# Mutations in an antibody Fv against a CRM domain protein

The surface covered by this antibody Fv spanned a helix, neighbouring strands and loops of a CRM domain-containing protein from Acidobacteriota. It combined hydrophobic side chains with charged and polar ones.

Target: MLTPRQRQHLKAKAHPLKANVHIGKAGLTDALAQELDVMLESLELMKLRLNQNTPEDEASAVEALTAKVPGLEVVRVLGHTVLVFRASRNKPTAYPLP

Starting design: VH: QVQLQESGPGLVKPSETLSLTCTVSGFKIDDHAWHWVRQAPGKGLEWLGVINVYESPSYNTPFTSRLTISVDTSKNQFSLKLSSVTAADTAVYYCARETLMSLDHWGQGTLVTVSS VL: EIVLTQSPDFQSVTPKEKVTITCRASQSVTMFLHWYQQKPDQSPKLLIKHATRLLSGIPSRFSGSGSGTDFTLTINSLEAEDAATYYCQQSLEYPHTFGQGTKLEIK

Backbone model:
């Protein structure tokens, strides 16, 4: 679980990032969750976008993400953007936590 | 399903502005990021820039002063304007859709010739 | 800016041969390296995403490997229809960049 200080640190690091995954009409499918797991292992810190046509509201998206992607932490939800983090299990993290 | 089609004038005079539109069908334009890529005759692919409806566009460094990419959500289109063109801007221009950080759909391309 | 260097620039190949094309990045792109095929007078076509993931509908004779800075596209038993130019592309950082291309011709 991330502490408030760790969340603030990650939010600061995320400021220049752009959303590179969109959750669309199909929602957070098992196939999309599997893609996220792989991408998150490489990127560690990511912004996701909840498209207007998704059946997921912000709360249901947070529940689905944490249930379907092991070890994923939701750092922030701001409007339709979800910031997620998981330190790599296979390489030194680019985002050491305070 | 998803189709992209470039349109615009095939001939542009030097020093004028090249203007192209990509019409998207099969998806709403606010669901993805959208790219422009060009290819001079006999040459390789050159990335020009990207836009999505939520964020400012990003441009390849040599084009930051001349290139504008914009989106029109009501028409499901995105556009390219390249000012002050020269013969070096003669190329086939492609629009492309990004999914999961790769370009999975491309338009047919449109040749733009810069000539007097 | 991340420079991608492909090798070779050109290769004349015999059908049924194994073909290997390399792409070297000037700095790590992690897994975010993609391969495109472009046949004459056609648009590029995505073959492989994320270094190793073959797109649906692409023949299994195509494969990708590598991560970080060194990547390989392999065609295990070349067919005549594979004559094309192949490009690698990185999408980890802006500006996105393409390799200079590798042209394959059938002998």
């Amino acid at each position: 679980m991330l502490t408030p200080r760790q969340r603030q640190h990650l939010k600061a690091k995320a400021h220049p990032l752009k959303a590179n995954v969109h959750i669309g009409k199909a929602g957070l499918t098992d196939a999309l969750a599997q893609e996220l797991d792989v991408m998150l292992e490489s990127l560690e810190l990511m912004k996701l976008r909840l498209n207007q046509n998704t059946p997921e509201d912000e709360a249901s998206a947070v529940e689905a993400l944490t249930a379907k992607v092991p070890g994923l932490e939701v750092v922030r939800v701001l409007g339709h953007t979800v910031l997620v983090f998981r330190a790599s299990r296979n390489k030194p993290t680019a985002y050491p936590l305070p | 399903q998803v189709q992209l089609q470039e349109s615009g004038p095939g001939l542009v005079k030097p020093s004028e502005t090249l203007s192209l539109t990509c019409t998207v069908s099969g998806f709403k334009i606010d669901d993805h990021a959208w790219h422009w890529v060009r290819q001079a005759p006999g040459k390789g692919l050159e990335w020009l820039g990207v836009i999505n409806v939520y964020e400012s566009p990003s441009y390849n460094t040599p084009f930051t002063s001349r290139l504008t990419i914009s989106v029109d959500t009501s028409k499901n289109q995105f556009s390219l304007k390249l000012s002050s063109v020269t013969a070096a801007d003669t190329a086939v221009y492609y629009c492309a859709r990004e999914t999961l950080m790769s370009l999975d759909h491309w338009g047919q391309g449109t040749l733009v010739t810069v000539s007097s | 800016e991340i420079v991608l260097t492909q090798s070779p620039d050109f290769q004349s190949v015999t059908p049924k041969e194994k073909v290997t094309i390399t792409c070297r990045a000037s700095q790590s792109v992690t897994m975010f390296l993609h391969w495109y095929q472009q046949k004459p007078d056609q648009s590029p076509k995505l073959l492989i995403k994320h270094a190793t993931r073959l797109l649906s509908g692409i023949p299994s004779r195509f494969s990708g490997s590598g991560s970080g800075t060194d990547f390989t596209l392999t065609i295990n038993s070349l067919e005549a229809e594979d004559a094309a130019t192949y490009y690698c592309q990185q999408s980890l950082e802006y500006p996105h960049t393409f390799g200079q291309g590798t042209k394959l011709e059938i002998k």

All structures and binding effects here were predicted computationally, not measured in a laboratory. Numbering is sequential along each chain, with no antibody scheme applied.

At the start, heavy-chain L100 and M101 and light-chain F32 together covered target V21, M39 and L43. Heavy-chain D31 hydrogen-bonded to target N51 and N53, while CDR-H2 lay along target K18 and A19. Each mutant was made from, and compared with, the best design so far, called the incumbent.

## Heavy-chain D31Y/M101W

The modelled interaction became much weaker with D31Y/M101W. D31 had supplied hydrogen bonds, and M101 had rested against target N20 and M39. Aromatic bulk may have fitted poorly at either site, but the mutant could not be placed reliably, and neither mutation could be singled out.

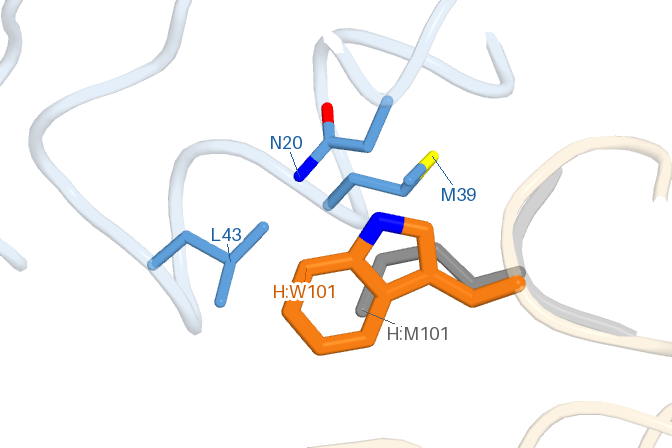
Heavy-chain M101W is overlaid on the earlier pose, with the old side chain gray, the new one orange, and target N20, M39 and L43 blue. The close-ups each come from a single predicted structure, whose polar contacts are dashed; the text follows the consensus of the predictions, so the two can differ.

## Heavy-chain H32Y

H32Y underperformed in silico. The histidine had only grazed target H22, and the tyrosine's placement was uncertain, so contacts did not explain the loss.

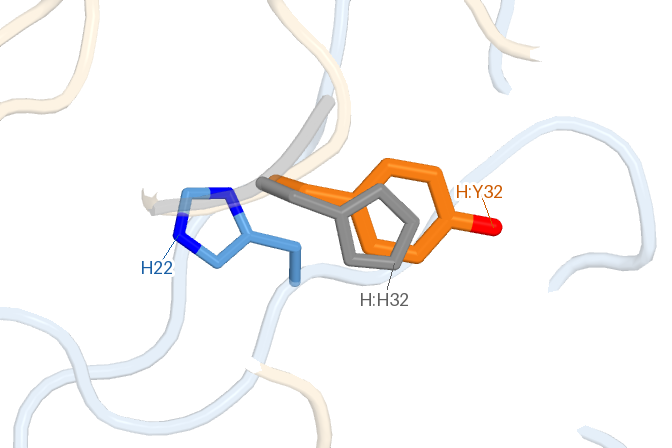
Heavy-chain H32Y is shown beside target H22.

## Heavy-chain N52D

The modelled interaction became much stronger with N52D, which was carried forward. Asparagine had made no lasting target contact, whereas aspartate hydrogen-bonded to target H22. Heavy-chain E55 also gained a salt bridge to target R49. Adding negative charge without extra length probably suited this histidine and arginine patch.

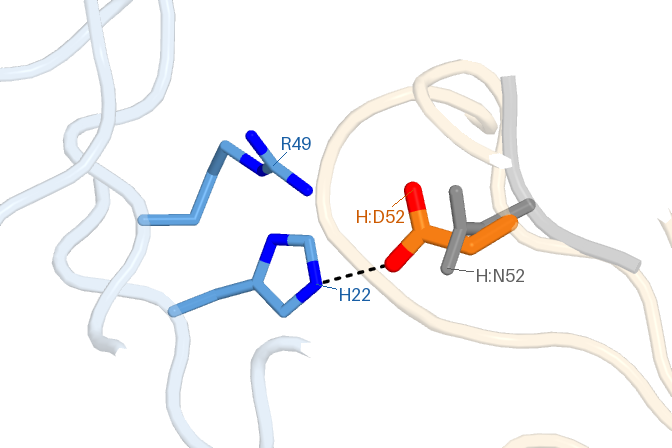
Heavy-chain N52D is shown with target H22 and R49.

## Heavy-chain S56T

S56T was expected to be a much weaker binder than the incumbent. Serine had formed a backbone hydrogen bond with target K18. Threonine's branched side chain may have disturbed the loop, although no dependable complex was available to check this.

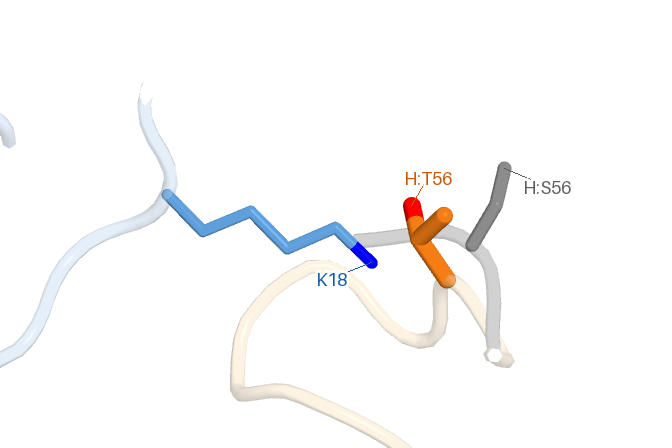
Heavy-chain S56T is overlaid on the earlier pose near target K18.

## Heavy-chain M101H / light-chain M31R

This pair underperformed badly in silico. Both methionines had touched target M39, with the light-chain one also reaching V38 and S42. More polar replacements plausibly suited that greasy surface poorly, but the binding geometry was unresolved and their effects could not be separated.

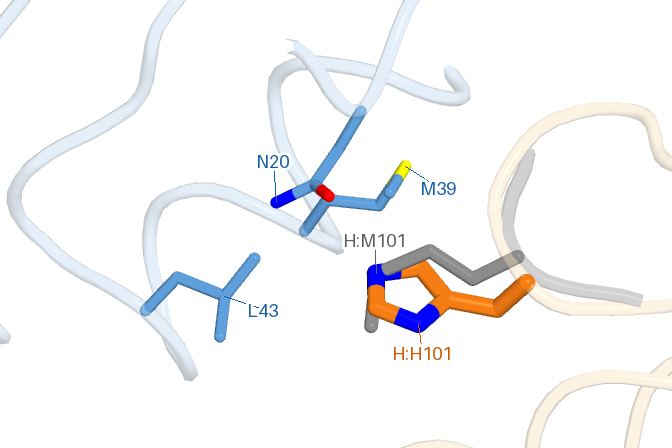
Heavy-chain M101H is overlaid on the earlier pose beside target N20, M39 and L43.

## Heavy-chain Y54G / light-chain M31I

This pair outperformed the incumbent in silico, and both mutations were kept. Glycine gave up the tyrosine's packing against target R49, while neighbouring heavy-chain V53 gained a backbone hydrogen bond to that arginine. Isoleucine only brushed target V38 and S42, where methionine had packed against both and M39. Removing the ring may have let the CDR-H2 backbone approach, though neither mutation was tested alone.

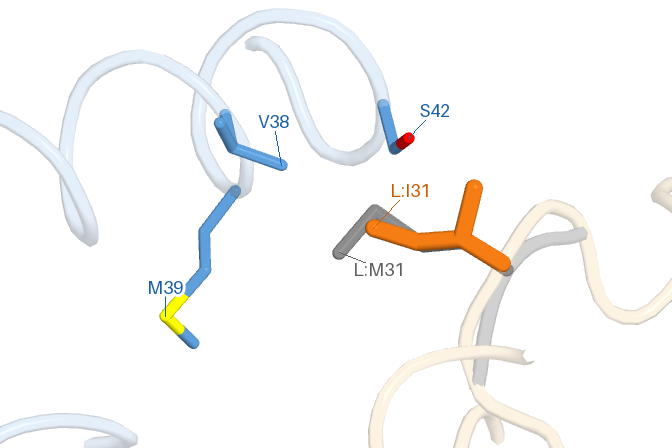
Light-chain M31I is shown with target V38, M39 and S42.

## Heavy-chain D52E

D52E weakened the modelled interaction. Glutamate kept the hydrogen bond to target H22 and added a salt bridge to R49. However, heavy-chain E55 lost its hydrogen bond to the target A19 backbone, and heavy-chain S56 lost its bond to target K18. The extra methylene apparently displaced the loop, costing more than the new charge pair returned.

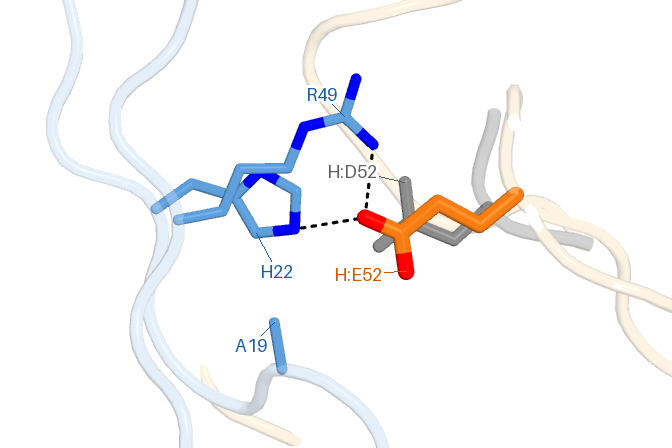
Heavy-chain D52E is shown with target A19, H22 and R49.

## Heavy-chain D30N

D30N performed about the same in silico, and the incumbent stayed. Aspartate had lightly touched target H22 and N51, and asparagine added equally faint contacts with R49 and Q52. The charge here seemed to matter little.

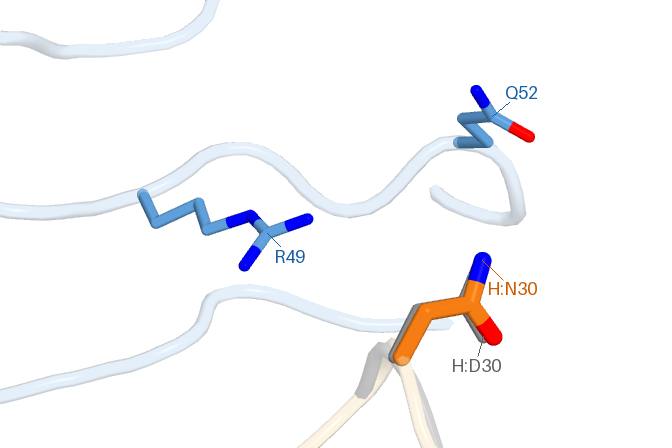
Heavy-chain D30N is shown near target R49 and Q52.

## Heavy-chain L100I / light-chain Y94V

This mutant was expected to be a far weaker binder. L100 had nestled against target V21, E35 and M39, while Y94 had only skimmed target K18. Moving the leucine's branch point could have spoiled its fit, but with paired mutations and no trustworthy structure, the cause remained open.

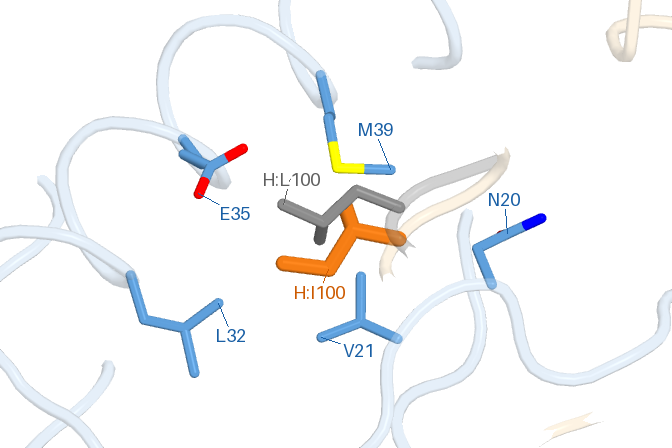
Heavy-chain L100I is shown among target N20, V21, L32, E35 and M39.

## Heavy-chain D30S/G54Y

With D30S/G54Y, the modelled interaction became much weaker. Serine made only glancing contact with target R49. Tyrosine, replacing a glycine with no stable contact, lay against target A19 and hydrogen-bonded to T81.

Heavy-chain D52 traded its bond to target H22 for a salt bridge to K18. Heavy-chain V53 gained packing against target H22 and R49, while heavy-chain E55 lost hold of target K18 and A19. This suggested an unfavorable shift of CDR-H2, although the serine's share was unknown.

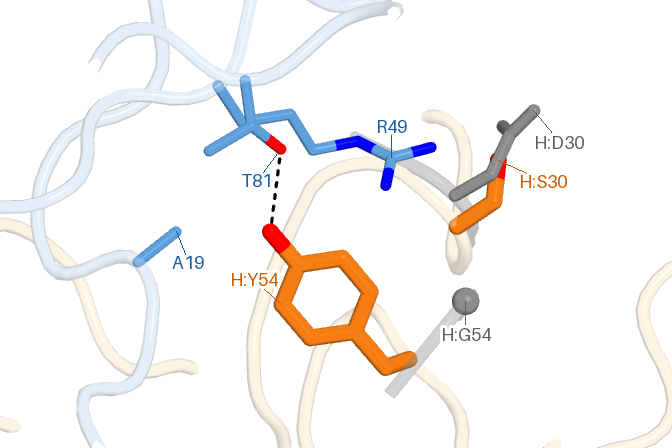
Heavy-chain D30S/G54Y is shown with target A19, R49 and T81.

## Light-chain T30K

T30K was expected to be a stronger binder and became the incumbent. Threonine had brushed target S42 and K91, and lysine brushed S42 and L43. These marginal contacts did not account for the gain.

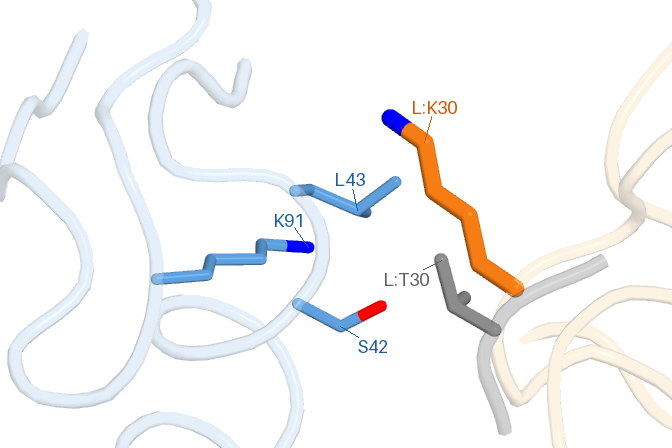
Light-chain T30K is shown near target S42, L43 and K91.

## Heavy-chain D31L

D31L underperformed in silico. Leucine kept the backbone hydrogen bond to target H22 and leaned on N51, but lacked aspartate's bonds to N51 and N53. Heavy-chain D30 picked up a backbone bond to target N51, while heavy-chain E55 lost its packing against target K18. Hydrophobic contact appeared to be a poor substitute for the polar network.

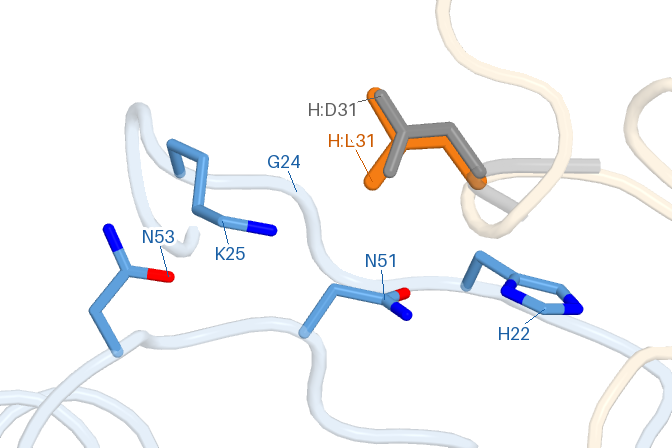
Heavy-chain D31L is shown with target H22, G24, K25, N51 and N53.

## Heavy-chain D31N/L100F

D31N/L100F greatly weakened the modelled interaction. Asparagine still hydrogen-bonded to target N51, but the bond to N53 and the backbone bonds to H22 and N51 disappeared. Phenylalanine retained leucine's partners and also reached target L32, while heavy-chain E55 lost its bond to target A19. Wider packing seemingly failed to offset the lost hydrogen bonds, whichever mutation was responsible.

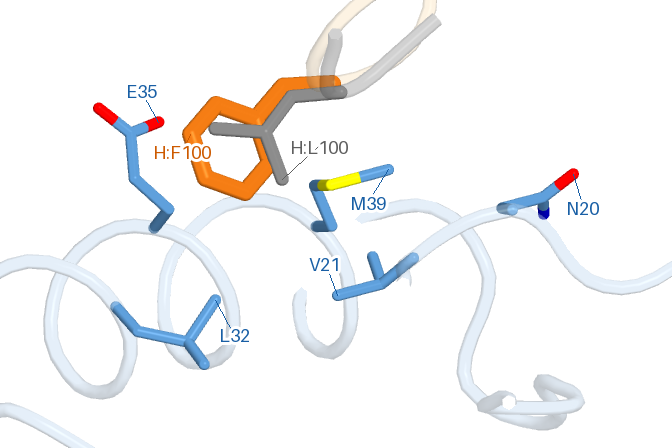
Heavy-chain L100F is shown among target N20, V21, L32, E35 and M39.

## Light-chain R53W

R53W underperformed by a wide margin in silico. Arginine had grazed target V38, and tryptophan grazed Q34 instead. Farther away, heavy-chain D31 lost its backbone bond to target H22, and heavy-chain E55 lost its contacts with target K18 and A19. The bulky ring may have changed how the whole Fv sat.

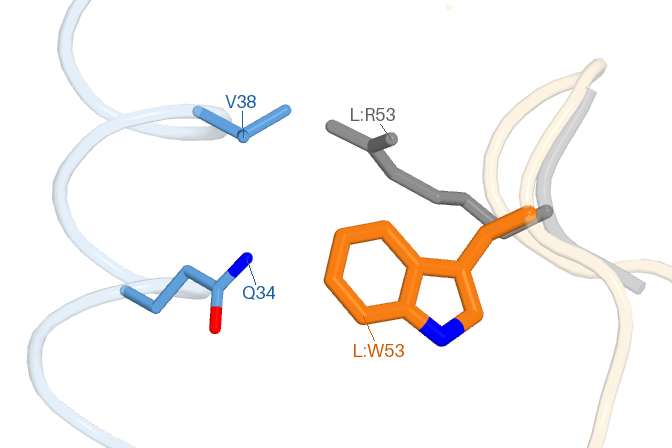
Light-chain R53W is shown beside target Q34 and V38.

## Heavy-chain M101Y

M101Y was expected to be a much weaker binder. Tyrosine preserved the packing against target N20 and M39, hydrogen-bonded to N20 and reached L43, while heavy-chain L100 gained contact with target L32. Yet heavy-chain D31 lost its backbone bonds to target H22 and N51, and heavy-chain E55 no longer rested on target K18. Accommodating the ring probably pulled the other loops out of position.

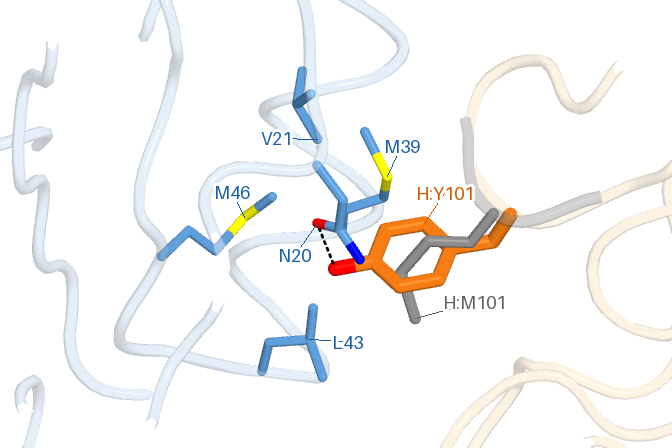
Heavy-chain M101Y is shown with target N20, V21, M39, L43 and M46.

## Light-chain E93D

E93D left the modelled interaction essentially unchanged and was not kept. Neither acid made lasting contact with the target, which probably explained the indifference to length.

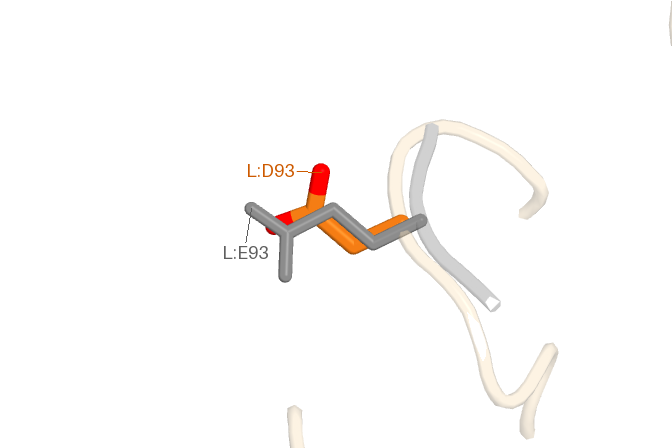
Light-chain E93D is shown with no target residue close enough to draw.

## The final design

The best design carried heavy-chain N52D/Y54G and light-chain T30K/M31I. It far outperformed the start in silico, and its interface was predicted with confidence.

Final design: VH: QVQLQESGPGLVKPSETLSLTCTVSGFKIDDHAWHWVRQAPGKGLEWLGVIDVGESPSYNTPFTSRLTISVDTSKNQFSLKLSSVTAADTAVYYCARETLMSLDHWGQGTLVTVSS VL: EIVLTQSPDFQSVTPKEKVTITCRASQSVKIFLHWYQQKPDQSPKLLIKHATRLLSGIPSRFSGSGSGTDFTLTINSLEAEDAATYYCQQSLEYPHTFGQGTKLEIK

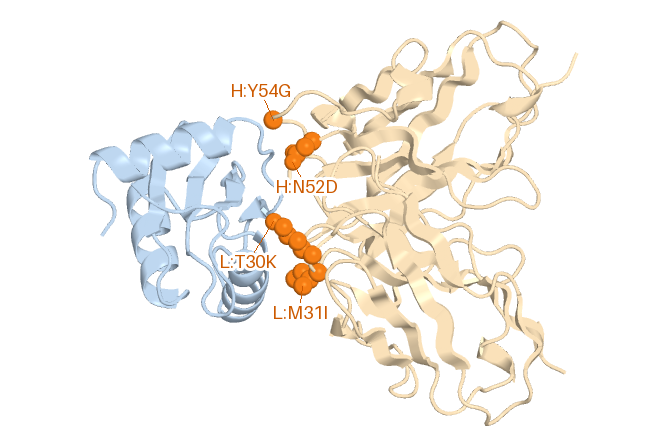
The final complex is shown with the target pale blue, the binder pale orange and side chains that differ from the start as orange spheres.

## What this target wants from a binder

At the hydrophobic centre, the predictions favored non-aromatic side chains in CDR-H3: heavy-chain L100 against target V21, E35 and M39, and heavy-chain M101 against target N20 and M39. Light-chain I31, F32 and H50 covered the target helix around M39, S42 and L43, and light-chain K49 paired with target E35. Lysine was preferred to threonine at light-chain position 30, for unclear reasons.

On the polar side, they favored acids of the appropriate length. Heavy-chain D31 bonded to target H22, N51 and N53. Heavy-chain D52 engaged target H22 and, in the final model, formed a salt bridge with R49. Heavy-chain E55 held target K18 and A19. Glycine at heavy-chain position 54 was favored too, though only paired mutations supported it.

The predictions argued against rings at heavy-chain position 101, replacing heavy-chain D31, lengthening heavy-chain D52, branching heavy-chain S56, and tryptophan at light-chain position 53. Mutants that replaced heavy-chain L100 also fared poorly, always alongside another mutation. Extra local contacts repeatedly failed to help when hydrogen bonds in CDR-H1 or CDR-H2 were lost.